Interviewer: The starting design is a nanobody against an ester cyclase from Actinomycetota.

The target sequence is: MSFEGNEIRDLVHCLYAAIDRNDRATLEAVVSQRVVVEVGGGGPVGWHEWIGRLDEFFTAFPDGRHELDEVLVDGSHGVSRCRFVGTHTGPFRGIAPTGKPVSVAGIHIDRFQGDMLVTHRGQLDMHGLYQQLQGE

The nanobody sequence is: EVQLVESGGGLVQPGGSLTLSCAASGFTIENYMMAWYRQAPGKKRELVAFILIFGRAKYMDSVKGRFTISRDNAKNSVYLQMNSLRAEDTAVYYCAADDYGTKDYSWGQGTLVTVSS

Folding the sequences together gives this model.
Amino acid sequence: MSFEGNEIRDLVHCLYAAIDRNDRATLEAVVSQRVVVEVGGGGPVGWHEWIGRLDEFFTAFPDGRHELDEVLVDGSHGVSRCRFVGTHTGPFRGIAPTGKPVSVAGIHIDRFQGDMLVTHRGQLDMHGLYQQLQGE
Amino acid sequence: EVQLVESGGGLVQPGGSLTLSCAASGFTIENYMMAWYRQAPGKKRELVAFILIFGRAKYMDSVKGRFTISRDNAKNSVYLQMNSLRAEDTAVYYCAADDYGTKDYSWGQGTLVTVSS
């Protein structure tokens, strides 16, 4: 792994640690305000809407975190295969707290320009999340 | 077992300079993101600067251009050079370490910086 690959890996870990902590100051330091976020099929959104989604997840899963099972680097891109894990203890999109643990698979592709995240794309298994909240 | 010990705080005139040091023991900082936070009386603890594992430094706007964070892995230490100090920089300064494995930082005890004429 090249020196530049080490920096991208470092930034990826920093990014998800900041997301998991809902650490706005760190996010502002490593994420471009012009970031393009496209996670799932709803089309791209910007910083403001993305922060709202992070706040929503933090409210519902305050102990939530991304377990980064694999991090691959190619140039300015970091690719993370992950699991979002947490406990459903706050309201989430009309669902009252269930107390259920969740483990939700995801893949993200994060592109950096210099040391700033400029695109955050991927998929989180939202269908699986809803099934975990409904079932046993 | 894990300890972070800050030093170098004190009383300084506006416009003056200080260098804060943070010595780590019980672990090596080589694989840790290191940060400085500060807490003024009656305020929340706030991020000042951080330095990533491979040396890239980031600064909050309020200190950019005046403060410099650095790491010396061989001495297991992190530094904060503070120049052009202002009254609003008065705070207890804390060193923090993050290995990305938990949601919480490891924290030092803090060192007081007072900027007053």

How does it sit?

Designer: The structures and binding effects are all model predictions, so experiments might show something different. Numbering runs sequentially along each chain, without an antibody scheme.

The nanobody lies across a helical face of the target. In its CDR2 loop, F50 covers target T26, A29 and V30, while L52 rests on target D10, L11 and C14. Binder I53 and F54 form backbone hydrogen bonds with that same D10. Binder R56 makes salt bridges to target E7 and D115, and binder K58 also pairs with D115. From CDR3, Y100 reaches target D10, H13 and C14, and D98 pairs with target R21.

Interviewer: The first step makes the binder mutations M33E, F54Y, D98L and Y100R. What happens?

Designer: Predicted affinity is higher, and this becomes the parent, the design that later steps build on. In CDR3, R100 forms a salt bridge with target D10, where tyrosine offered a hydrogen bond, while L98 gives up the salt bridge to target R21. E33 in CDR1 gains contact with target C14, and Y54 keeps the contacts phenylalanine had. A positive charge beside D10 plausibly helps, but no single mutation can take the credit.

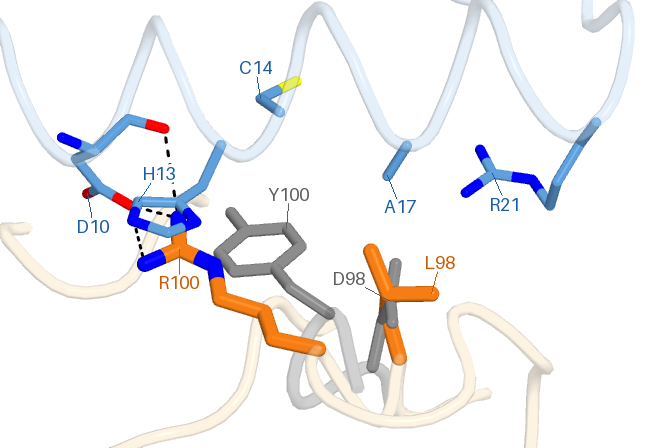
Binder mutations Y100R and D98L are shown near target D10, H13, C14, A17 and R21, with old side chains gray, new ones orange and target residues blue. The close-ups each come from a single predicted structure, whose polar contacts are dashed; the text follows the consensus of the predictions, so the two can differ.

Interviewer: What about G101W, in CDR3?

Designer: It is predicted to bind more weakly, so glycine stays. The glycine only grazes target R65, and tryptophan merely brushes target H13. Meanwhile binder R100 loses its hydrogen bond to the backbone of target D10, and binder K103 stops packing against target D20. The added bulk seems to disturb its neighbors while offering little itself.

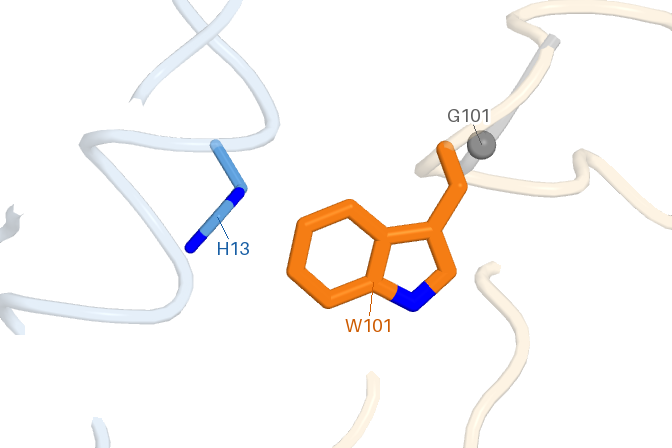
Binder mutation G101W is shown beside target H13.

Interviewer: How do E33N, R56N, R100N and K103F fare together?

Designer: The predicted effect is strongly negative, and the parent stands. No reliable placement emerges for this variant, so only the old contacts can guide us. Binder R56, R100 and K103 form salt bridges with target E7 and D115, D10, and D20, respectively. Removing so much positive charge from an acidic face is a likely cause, though the individual costs are unknown.

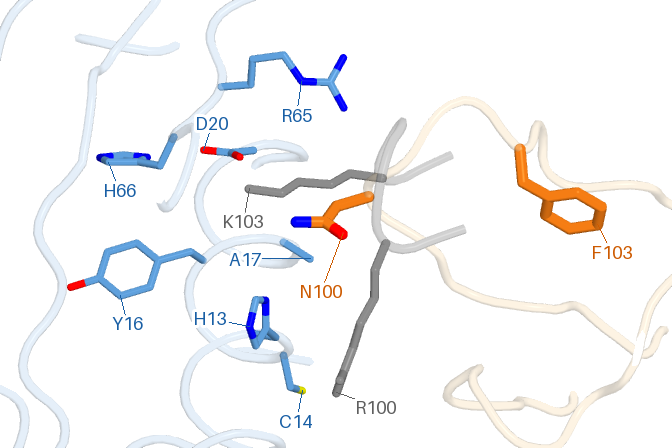
Binder mutations R100N and K103F are laid onto the parent's pose near target H13, A17, D20 and H66.

Interviewer: And I53T alone, in CDR2?

Designer: Predicted affinity is far lower, and the variant has no dependable pose. The parent's I53 meets target D10 through a backbone hydrogen bond, which threonine could also make, so the contacts don't explain the loss. Perhaps the isoleucine side chain helps hold the loop in shape. It stays.

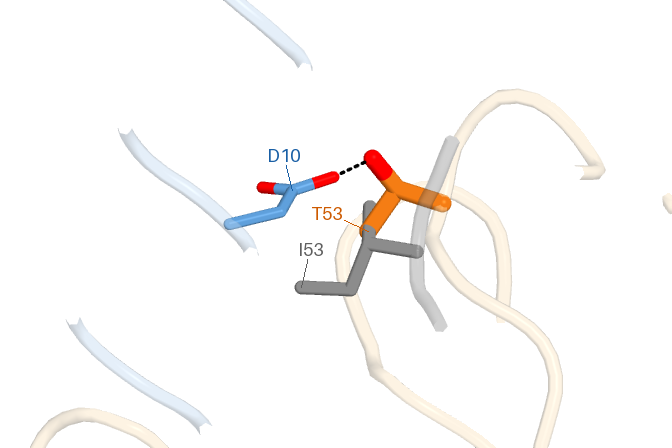
Binder mutation I53T is shown with target D10.

Interviewer: The next step combines E33Y, I53T, R56W and T102S. What is the result?

Designer: That set is predicted to be very damaging and is dropped. Its position on the target is uncertain. I53T could account for the loss, given its effect alone, but the set also removes binder R56's salt bridges and puts a large ring at binder position 33, next to target C14. We learn little about T102S in such company.

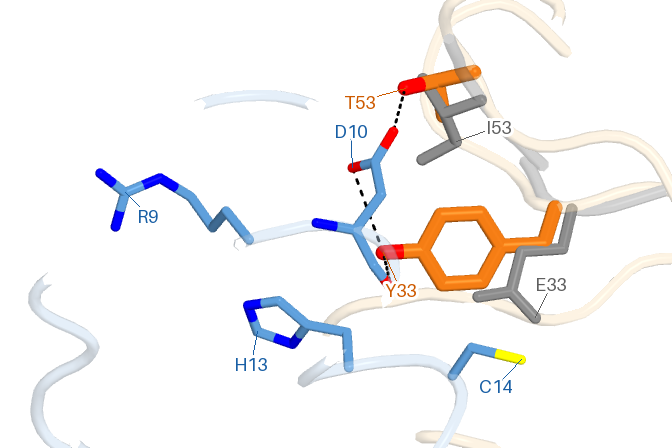
Binder mutations E33Y and I53T are shown near target R9, D10, H13 and C14.

Interviewer: What do F50Q, K58F, G101W and Y105D do?

Designer: The variant is predicted to bind far more weakly, with no trustworthy pose, so the parent is unchanged. Glutamine replaces a ring covering the largely nonpolar patch at target T26, A29 and V30. Phenylalanine cannot reproduce binder K58's salt bridge to target D115 or its hydrogen bond to the backbone of target A29. The binder also loses the Y105 ring that lies against target R21. Any of these could add to the cost of G101W.

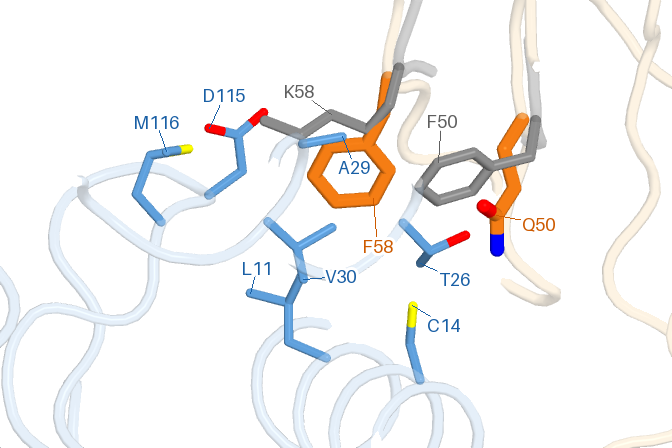
Binder mutations K58F and F50Q are shown with target T26, A29, V30 and D115.

Interviewer: What about R56I, in CDR2?

Designer: It is predicted to bind more tightly and becomes the parent. Arginine's salt bridges to target E7 and D115 disappear, but isoleucine lies against both residues and also reaches target F3 and L11. Exposed salt bridges often yield little because water competes for the charges, so covering those hydrophobic side chains may be worth more.

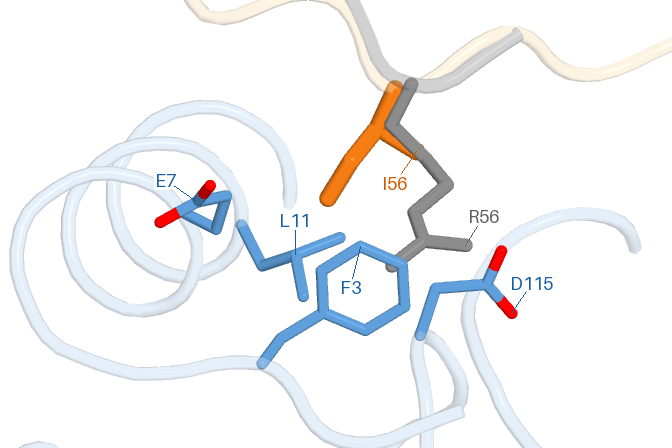
Binder mutation R56I is shown among target F3, E7, L11 and D115.

Interviewer: How does the step with F50N, L52I and K103L turn out?

Designer: Predicted affinity is much lower, and none is kept. The new contacts cannot be read with confidence. In the parent, F50 and L52 meet over target C14, so a small polar residue and a differently branched one might spoil that fit. In CDR3, leucine also lacks the charge that binder K103 uses to pair with target D20.

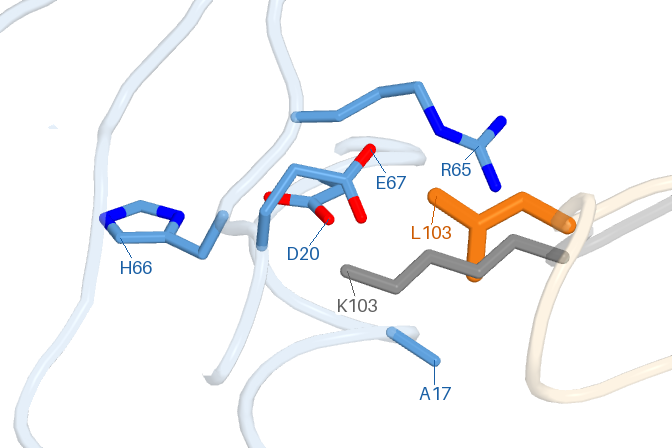
Binder mutation K103L is laid onto the parent's pose near target A17, D20, R65 and H66.

Interviewer: And E33L, A57T and R100P?

Designer: Their predicted effect is strongly negative, so the parent remains. Binder L33 still touches target C14, and binder position 57 has no steady contact before or after. The clearest change is in CDR3, where P100 retains target H13 but loses both the packing and the salt bridge with target D10. Proline also restricts the backbone, making it the leading suspect, although it isn't tested alone.

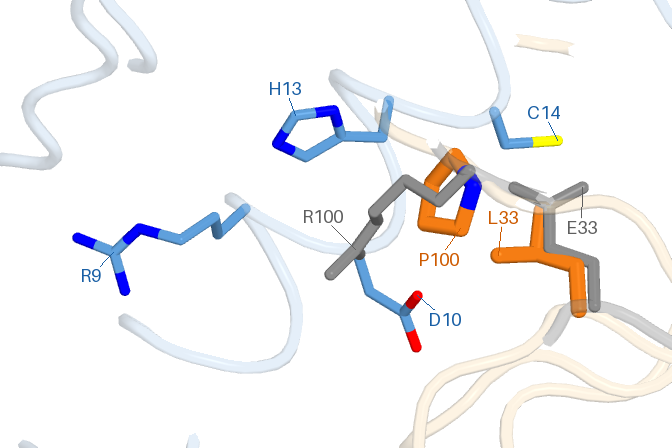
Binder mutations R100P and E33L are shown near target R9, D10, H13 and C14.

Interviewer: What happens with I56F?

Designer: It is predicted to be highly damaging, and isoleucine stays. Phenylalanine keeps target E7, L11 and D115 but misses target F3. Elsewhere, binder F50 loses target C14, and binder K103 loses its hydrogen bond to the backbone of target H66. The flat ring may fit poorly enough to shift the wider interface.

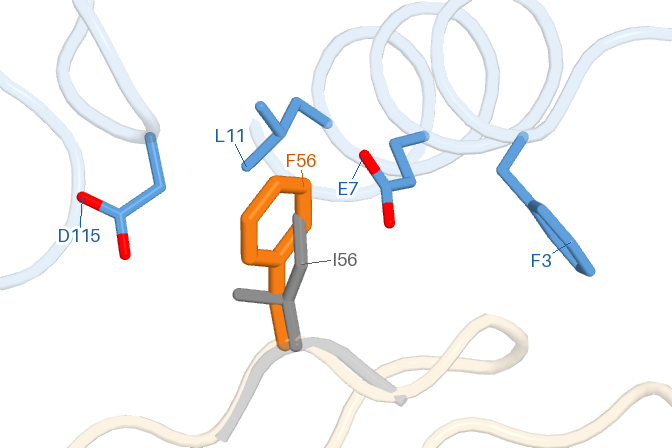
Binder mutation I56F is shown among target F3, E7, L11 and D115.

Interviewer: How about I53Y, K58W and L98Q?

Designer: This variant is predicted to bind much more weakly and is set aside. The nanobody adopts a different pose, in which Y53 has no steady contact and the backbone bond from that position to target D10 is gone. Binder W58 lies on target C14, A29 and V30 but lacks lysine's hydrogen bonds and salt bridge. Binder Q98 rests against target R21. The new packing apparently cannot make up for the lost polar anchors.

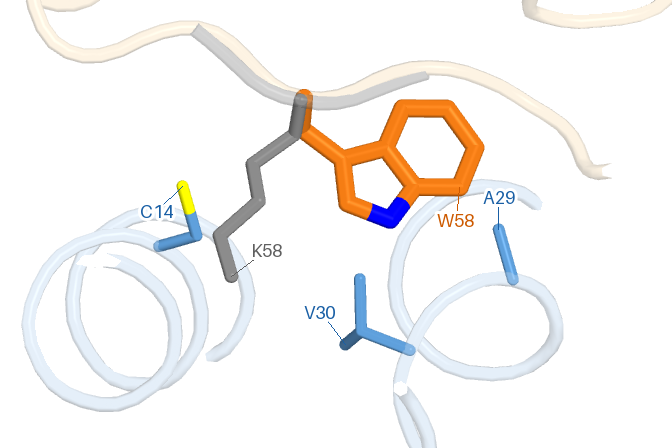
Binder mutation K58W is shown near target C14, A29 and V30, with the parent laid onto the new pose.

Interviewer: What comes of F50W, I53V, K103N and Y105R?

Designer: Predicted affinity is far lower, with no convincing placement, so the parent holds. Tryptophan may be too large for binder F50's site, and valine shortens the sensitive I53. Asparagine cannot form a salt bridge with target D20, and binder R105 would bring a like charge toward target R21, where tyrosine makes a hydrogen bond. These possible causes can't be separated.

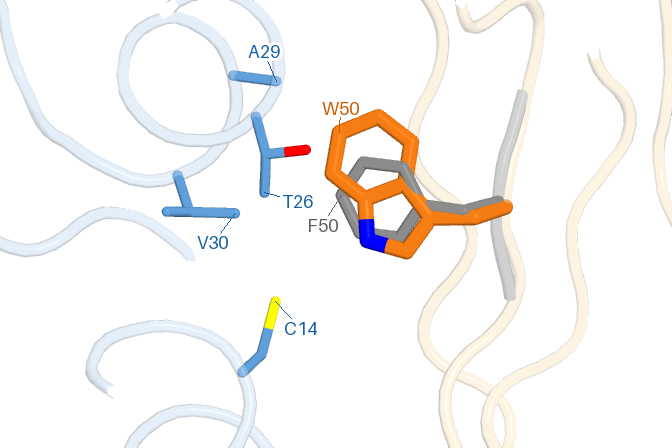
Binder mutation F50W is shown with target C14, T26, A29 and V30.

Interviewer: And I56W?

Designer: The predicted effect is strongly negative, so I56 is retained. Tryptophan touches target F3 and D115, even forming a hydrogen bond with the latter, but loses target E7 and L11. Together with phenylalanine and arginine, this suggests that the site suits a compact hydrophobic side chain able to reach F3 and L11 at once.

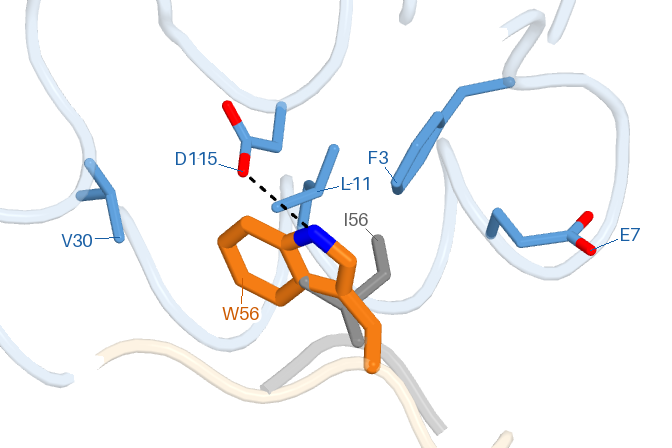
Binder mutation I56W is shown among target F3, E7, L11, V30 and D115.

Interviewer: What do E30S, L98Y and T102Q do?

Designer: They are predicted to be advantageous, and all three enter the parent. In CDR3, Y98 settles against target A17, which leucine only skims. Binder Q102 loses the backbone hydrogen bond that threonine makes with target R65, and binder K103 loses its salt bridge to target D20. Position 30 in CDR1 has no steady contact either way. The tyrosine may help, as may shedding a negative charge against an acidic target, but the contacts explain the gain only partly.

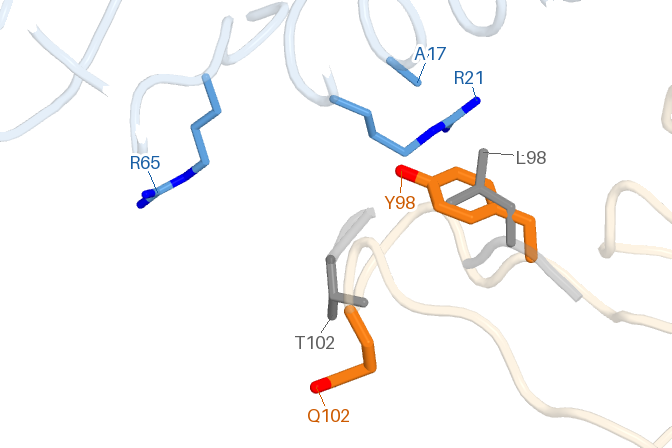
Binder mutations L98Y and T102Q are shown near target A17, R21 and R65.

Interviewer: How do F50L, Y54H, I56K and K58Y fare?

Designer: The variant is predicted to bind far more weakly and is not kept. All four lie in CDR2, and no reliable pose results. Positions 50 and 54 get smaller side chains, lysine brings a charge toward target F3 and L11, and tyrosine removes binder K58's salt bridge to target D115. A lysine at 56 apparently cannot rescue that combination.

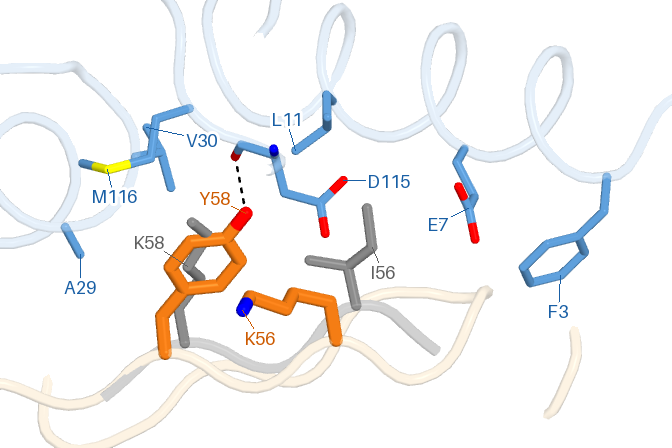
Binder mutations K58Y and I56K are shown with target F3, E7, L11, A29 and D115.

Interviewer: Which design is best overall?

Designer: The one carrying E30S, M33E, F54Y, R56I, D98Y, Y100R and T102Q relative to the start. Its predicted affinity is far higher than the starting design's, and its interface is modelled with confidence.

Its sequence is: EVQLVESGGGLVQPGGSLTLSCAASGFTISNYEMAWYRQAPGKKRELVAFILIYGIAKYMDSVKGRFTISRDNAKNSVYLQMNSLRAEDTAVYYCAAYDRGQKDYSWGQGTLVTVSS

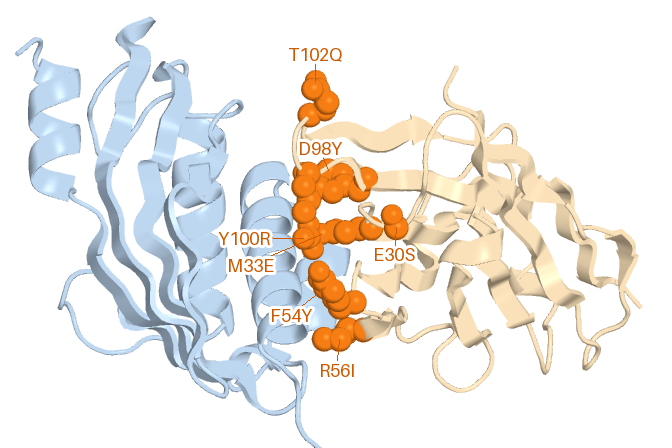
The whole final complex is shown with the target pale blue, the binder pale orange and the side chains that differ from the start as orange spheres.

Interviewer: So what does this target want from a binder?

Designer: The predictions favor a closely fitted hydrophobic CDR2 with well-placed positive charges nearby. Binder F50 and L52 cover the patch around target L11, C14, A29 and V30, and a compact aliphatic residue at binder position 56 spans target F3 and L11. Target D10 is held by backbone bonds from binder positions 53 and 54 and a salt bridge from R100, while binder K58 pairs with target D115. In CDR3, tyrosines at 98 and 105 lie on target A17 and R21.

The clearest lessons come from single mutations: prefer isoleucine to arginine, phenylalanine or tryptophan at 56, and avoid threonine at 53 and tryptophan at 101. With less certainty, since the evidence comes from combined mutations, the predictions also favor keeping phenylalanine at 50 and the positive charges at 58 and 100.